The surface we are looking at today is a patch of helices and neighbouring loops on a Rap1a immunity protein domain-containing protein from Granulicella tundricola. The binder built to cover it was a nanobody of 118 residues. Every structure and every binding outcome here came from computer prediction, and none was measured at the bench.

Here is the target: MAQTSGLGLYQSCQLTTKPENSLSENDHLRYVTCVVFVTAITMGYEMGTKTRCVAAGTTNTQLGIIVYKYLDDHPEMLNLDPGTLTIRAVRQAFPCPVKH

And here is the starting nanobody: QVKLEESGGGLVQAGGSLRLSCAASGSISSLDMMGWFRQAPGKEREFVADIFWSSGSAYYADSVKGRFTIYRDNYKNTVYLQMNSLKPEDTAVYYCNALLVSLFRDYWGQGTQVTVSS

Here is the predicted structure of the unmutated complex.
């Protein structure tokens, strides 16, 4: 499922704050949509920019929580692009050193 | 290739102001976001401010809110950082960053030194 807005990302990533075994089947699909999206964007960013943002062992759920908390703190941005919002959230949570 | 040219750094007394500029050139047709980061000696690079290119929506680190203003000139492909009420803790090398999300590429300037004396 594609993420078309920050609002969609916000709603799906909210589910990462809940125990996975407590989710309905529909909510679990939304949970998966969040973690797949934020992981793919973050990996693409790190590969494309030759940076190392996310420490080894950071879980996909943790990335979802990071993105959710950023969006929850910035409701005025929920109409903006979810990929760019994901990257902004990651860059604020991690130092992202550039490797050259 | 995208090239970023920064200017406007320098030495200023506490309470003073500076304006940083960063002009982007080259293959910039799909620019998504520009911003500023800074790095003080012995510290990790930290976020200062960024701006979504299409909307002009700006975001600021808590440490600079109310003192710094980021804005853009779409015609000149230039981002500015107006820095007011400067403090010695603002002393750092300031780096311009441009992000092309669809290509997962970013570009950095060479950095411009800002030094705030007490």
């Amino acid at each position: 499922m594609a993420q078309t807005s920050g609002l969609g990302l916000y709603q799906s990533c909210q589910l990462t704050t809940k125990p996975e075994n407590s989710l309905s089947e529909n909510d679990h699909l939304r949970y998966v949509t969040c973690v797949v999206f934020v992981t793919a964007i973050t990996m693409g960013y790190e590969m494309g920019t030759k940076t190392r943002c996310v420490a080894a062992g950071t879980t996909n759920t943790q990335l979802g929580i990071i993105v959710y908390k950023y969006l929850d703190d910035h409701p005025e941005m929920l109409n903006l692009d979810p990929g760019t919002l994901t990257i902004r959230a990651v860059r604020q949570a991690f130092p992202c050193p550039v490797k050259h | 290739q995208v090239k970023l040219e920064e200017s406007g750094g320098g030495l200023v007394q506490a309470g003073g102001s500076l304006r940083l500029s960063c002009a982007a050139s080259g293959s910039i047709s799909s620019l998504d976001m520009m911003g500023w980061f800074r790095q003080a000696p012995g510290k990790e690079r930290e976020f200062v401010a960024d701006i979504f290119w299409s909307s002009g929506s700006a975001y600021y680190a808590d440490s600079v809110k109310g003192r710094f203003t980021i804005y853009r000139d779409n015609y000149k492909n230039t981002v500015y950082l107006q820095m007011n009420s400067l403090k010695p803790e603002d002393t750092a090398v300031y780096y311009c960053n441009a992000l092309l999300v669809s290509l997962f590429r970013d570009y950095w300037g060479q950095g411009t030194q800002v030094t705030v004396s007490s």

Residues are numbered straight along each chain, without an antibody numbering scheme, and edits always refer to the binder. Each candidate was made from the template, meaning the best design up to that point. The starting template could not be placed on the target with confidence.

The first candidate combined S57I in CDR2 with L99A and F104L in CDR3, so none of the old residues had a known partner. This trio was likely, relative to the template, detrimental to binding. Its placement was just as uncertain, which left no contacts to explain the decline.

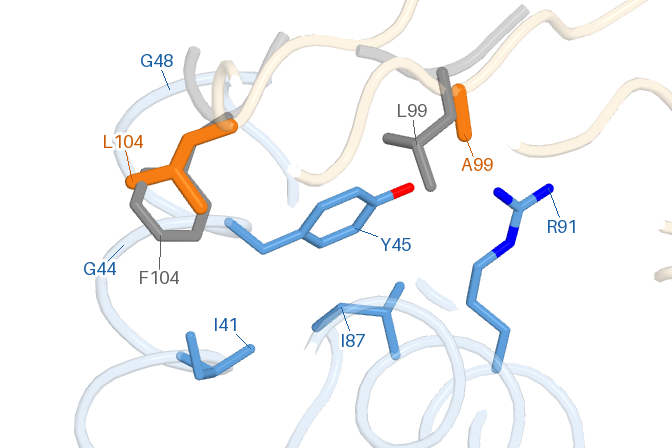
F104L and L99A near target I41, G44, Y45, G48, I87 and R91, with old side chains in gray, new ones in orange and target residues in blue. Throughout, dashed lines are the polar contacts of just the one model drawn; the text counts only contacts that most of the models share.

Next came D106M, trading a CDR3 acid with no assignable contacts for a greasy side chain. The predicted verdict was reduced binding. The nanobody still had no settled position, so we cannot say why.

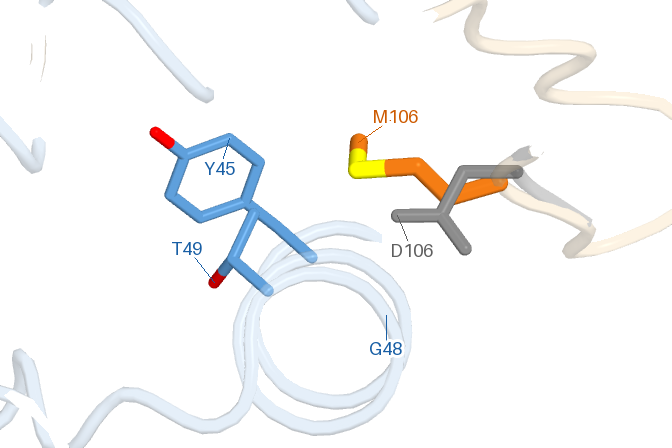
D106M near target Y45, G48 and T49, with the old binder laid onto the new pose.

Then M34V shortened a CDR1 methionine whose contacts were likewise unknown. What this did to predicted binding was improve it greatly, and the candidate became the template. The complex now had a defined pose, yet V34 made no lasting contact with the target. This position usually faces a nanobody's core, so valine may have helped by changing how the loops sat.

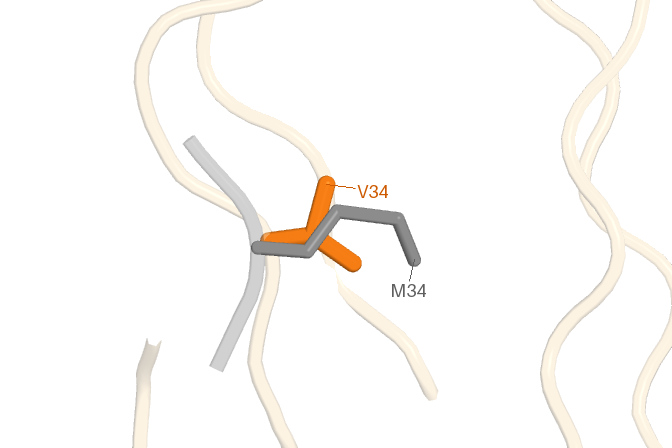
M34V, with no target residue close enough to be drawn.

Now take S57F and Y59K in CDR2, together with V101I in CDR3. S57 had leaned on target M77 and hydrogen-bonded to R88, with both backbone and side chain involved. Y59 had rested on target R88 and Q92, and V101 on G83, T84 and I87. In the prediction, the combination seemed to diminish affinity. F57 lay against target E76, M77 and L80, K59 formed a salt bridge with E76, and I101 let go of I87. The pose shifted, and binder D50 lost its salt bridge to target R91. The new contacts perhaps could not repay the lost polar ones, though no single edit can be blamed.

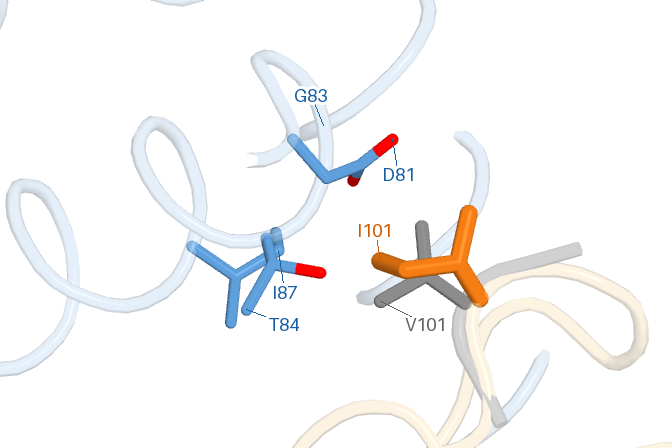
V101I beside target D81, G83, T84 and I87.

D106N, on its own, removed the charge from an aspartate that rested on target T49. We can label it strongly affinity-reducing, as computed. The nanobody no longer had a reliable placement. So modest a contact hardly explains that, and the template remained the M34V design.

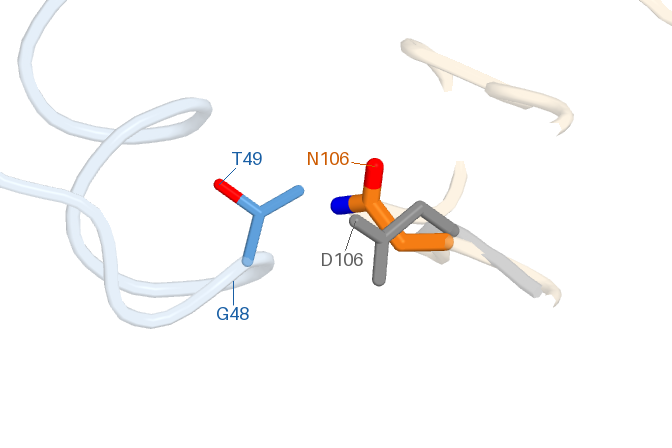
D106N near target G48 and T49, with the variant laid onto the earlier design's pose.

S55D put an acid in CDR2 where serine had just grazed target L80. Once it was made, the modelled interaction was undermined. D55 found no stable partner, and binder S57 lost its backbone hydrogen bond to target R88. A carboxylate beside leucine may have nudged the loop out of position.

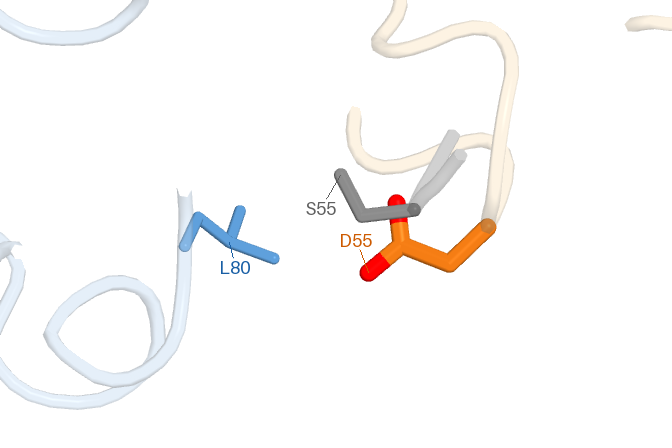
S55D beside target L80.

Over in CDR1, M33S replaced a methionine that lay across target T84 and I87. This was likely detrimental to predicted binding. S33 did hydrogen-bond to target R88, but it gave up that packing, while the binder's D50 salt bridge to R91 and S57 backbone bond to R88 disappeared. The long nonpolar side chain had probably helped to seat its neighbours.

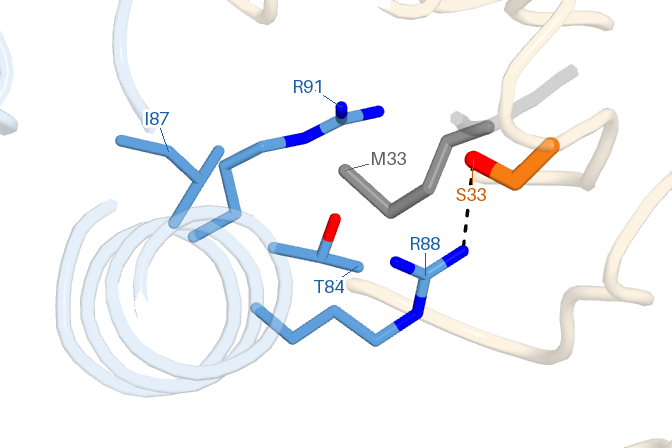
M33S among target T84, I87, R88 and R91.

Next door, D32T changed an aspartate that hydrogen-bonded to target T84 while sitting close to another acid, target D81. The computed verdict was weaker binding. T32 merely rested against T84, and binder V101 came away from target G83. Relieving the like-charge pairing was apparently not worth what went with it.

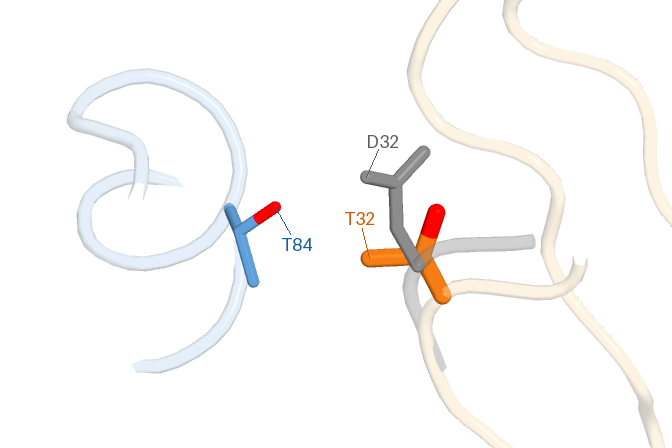
D32T beside target T84.

Then we had F52I in CDR2, with F104M and D106N in CDR3. F52 had spread over target M77, L80, T84, L85 and R88, F104 had touched I41 and G44, and D106 had touched T49. What this variant did to predicted binding was improve it, and all three edits entered the template.

I52 kept only target T84 and R88, M104 added Y45 to its partners, and N106 moved to G48. Binder L99 and V101 withdrew from target I87, and V101 from T84, but the framework engaged. Its F37 met target T49, while its F47 lay on R91 and made a backbone-to-backbone hydrogen bond with C96. The slimmer side chains may have let the nanobody settle differently. We cannot divide the credit, and notice that D106N alone had been predicted to do great harm, so its surroundings mattered.

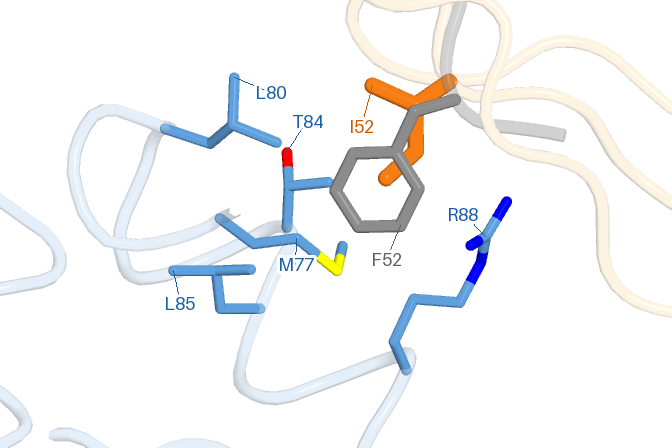
F52I among target M77, L80, T84, L85 and R88.

S57R placed a long, positive side chain where serine had been hydrogen-bonding to target R88. It seemed to diminish computed affinity sharply. R57 kept the backbone bond, touched target M77 and formed a salt bridge with E76, but the side-chain bond to R88 was gone, and binder M104 left target Y45. The small hydroxyl probably suited that arginine better than another positive charge did.

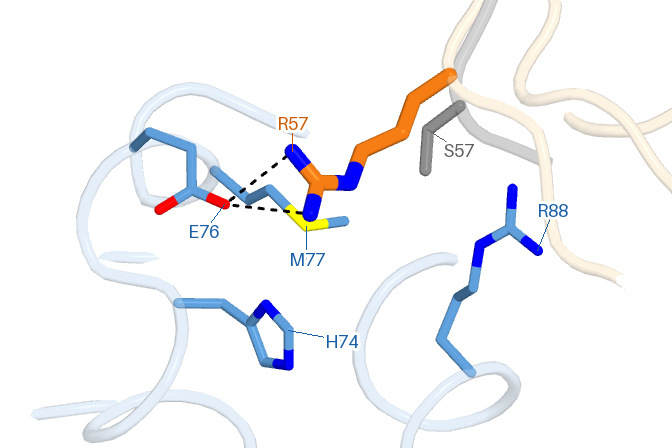
S57R near target H74, E76, M77 and R88.

D32E lengthened the acid that sat near target D81. Its label, by prediction, was affinity-reducing. E32 remained close to that like charge, and although binder V101 regained target I87, M33 lost its contact with R88. Since threonine had also fallen short, aspartate's particular shape may have mattered to this loop.

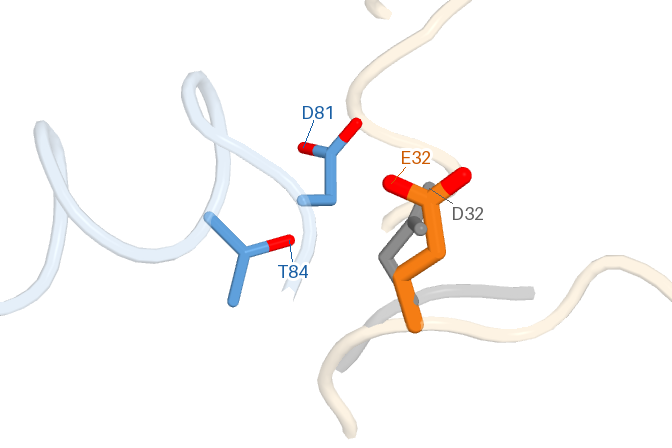
D32E beside target D81 and T84.

D50S removed the CDR2 acid that formed salt bridges with target R88 and R91. Once it was made, the predicted interaction was severely undermined. No dependable pose remained. A carboxylate between neighbouring arginines can balance their charge and fix a binder's orientation, which serine presumably could not do.

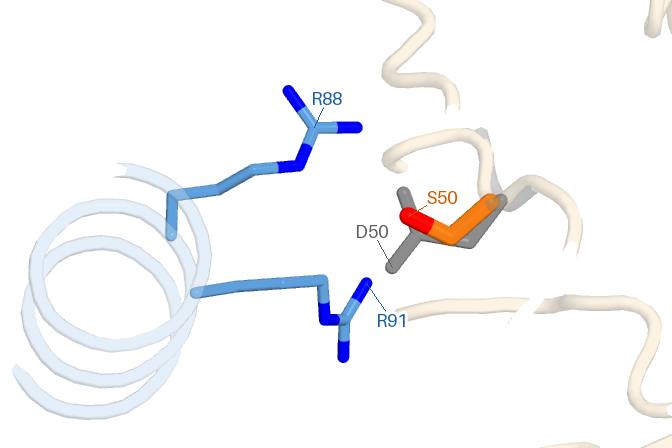
D50S near target R88 and R91, with the variant laid onto the earlier design's pose.

Another candidate joined M33T, Y59Q and N106S. M33 had covered target T84, I87 and R88, Y59 had lain along R88, R91 and Q92, and N106 had touched G48. Together the edits were likely very detrimental to modelled binding. T33 only brushed T84, Q59 kept just R88, and S106 hydrogen-bonded to the backbone of G48. Lost packing at position 33 would fit the M33S result, but the edits were not separated.

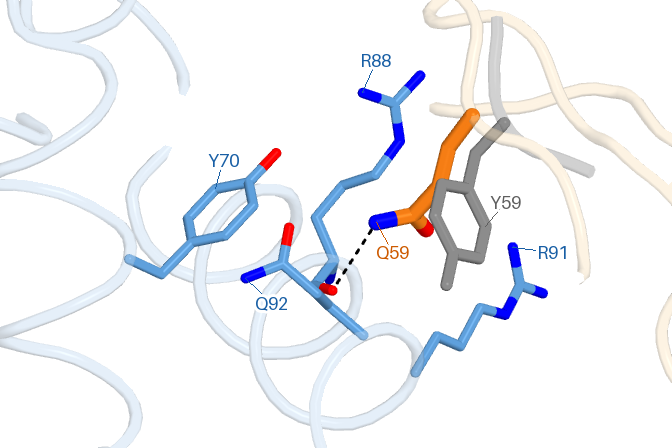
Y59Q among target Y70, R88, R91 and Q92.

Consider now D32Y, S57M and A58P. D32 had been near target D81, S57 had been bonded to R88, and A58 had lightly touched that same arginine. The predicted verdict was much reduced binding. The complex could not be placed reliably. Added bulk, a missing hydroxyl or proline's constraint on the CDR2 backbone could each have contributed.

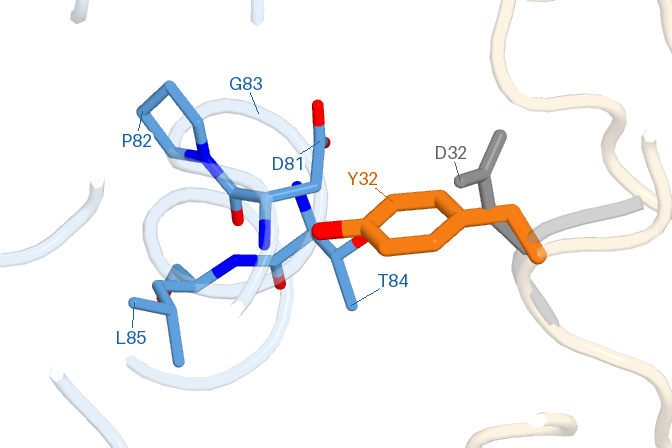
D32Y near target D81, P82, G83, T84 and L85, with the variant laid onto the earlier design's pose.

M33A cut the methionine covering target T84, I87 and R88 down to a methyl group. What it did to predicted binding was reduce it drastically. Again the pose became uncertain. Alanine is nonpolar too, so taken with serine and threonine, it suggested that this position needed methionine's reach.

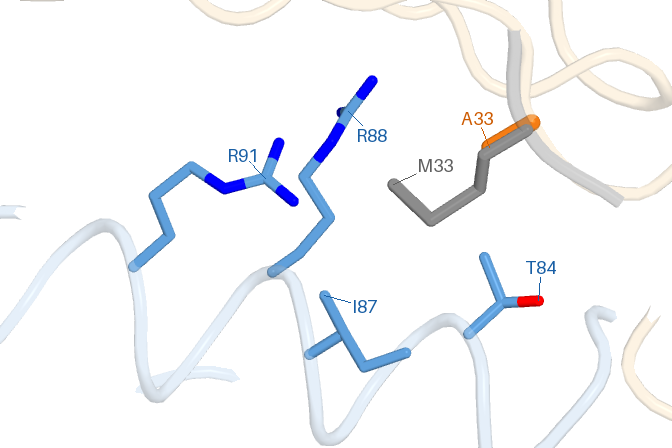
M33A near target T84, I87, R88 and R91, with the variant laid onto the earlier design's pose.

V101K introduced a lysine in CDR3 where valine had sat against target G83. It seemed to lower computed affinity a great deal. K101 held no steady contact, even with target D81 in the neighbourhood. Binder D32 gained a hydrogen bond to target T84, but M33 left R88, and M104 traded G44 for I87. A compact nonpolar residue probably fitted the shallow surface over a glycine better than a long, charged one.

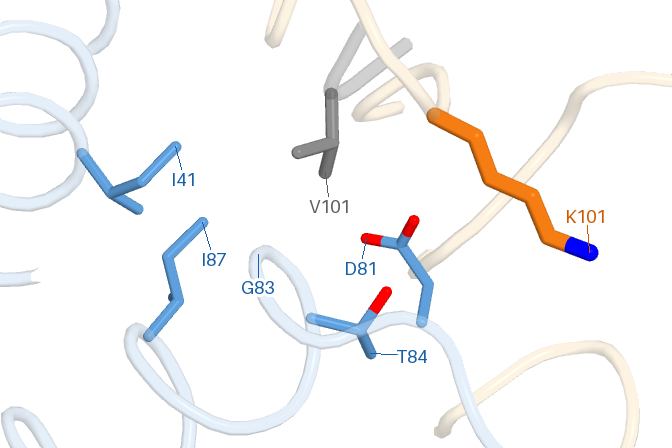
V101K near target I41, D81, G83, T84 and I87.

Y59S shrank the tyrosine that lay along target R88, R91 and Q92. Its label, by prediction, was affinity-enhancing, and it joined the template. S59 still rested on R88 and now hydrogen-bonded to both R88 and R91. The short side chain likely put its hydroxyl where the arginines could use it. Lysine and glutamine, tried only alongside other edits, had not made those bonds.

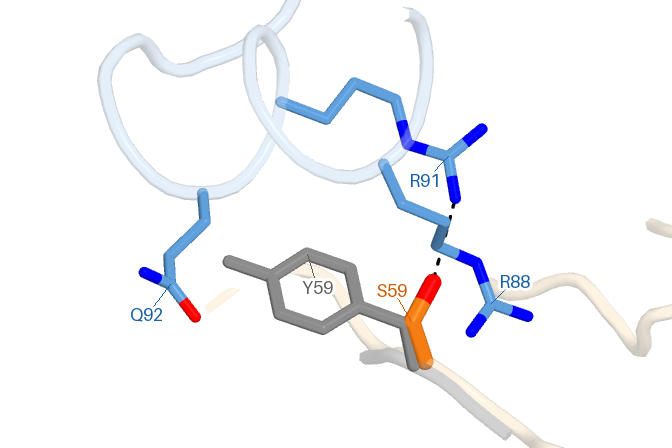
Y59S beside target R88, R91 and Q92.

That candidate was the best overall. It carried M34V, F52I, Y59S, F104M and D106N, had a confidently modelled interface, and was predicted to bind far better than the start.

Here is its sequence: QVKLEESGGGLVQAGGSLRLSCAASGSISSLDMVGWFRQAPGKEREFVADIIWSSGSASYADSVKGRFTIYRDNYKNTVYLQMNSLKPEDTAVYYCNALLVSLMRNYWGQGTQVTVSS

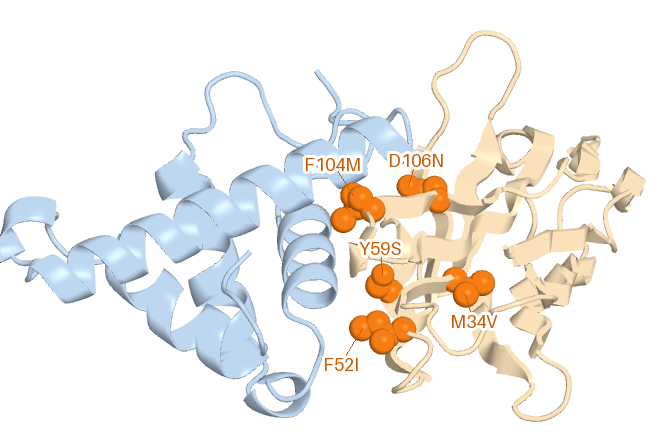
The whole final complex, with the target in pale blue, the binder in pale orange and side chains that differ from the start as orange spheres.

So what does this target want? Above all, the predictions favored meeting its R88 and R91 with an acid at binder position 50 and small hydroxyl side chains at 57 and 59. Beside those, they favored a long nonpolar residue at 33 across target T84, I87 and R88, a compact one at 101 over G83, and valine at 34, away from the interface. Isoleucine at 52, methionine at 104 against target I41, G44 and Y45, and asparagine at 106 were favored as a set. Binder framework residues F37, E44, F47 and W108 extended the footprint over target T49, T51, C96 and P97, though they were never varied.

The predictions argued against shortening binder M33, neutralizing D50, enlarging S57, or adding an acid at 55 or a lysine at 101. They also favored keeping D32, despite the like charge nearby. And they gave no reason to chase target E76, because both candidates that reached it with a salt bridge were predicted to bind less well.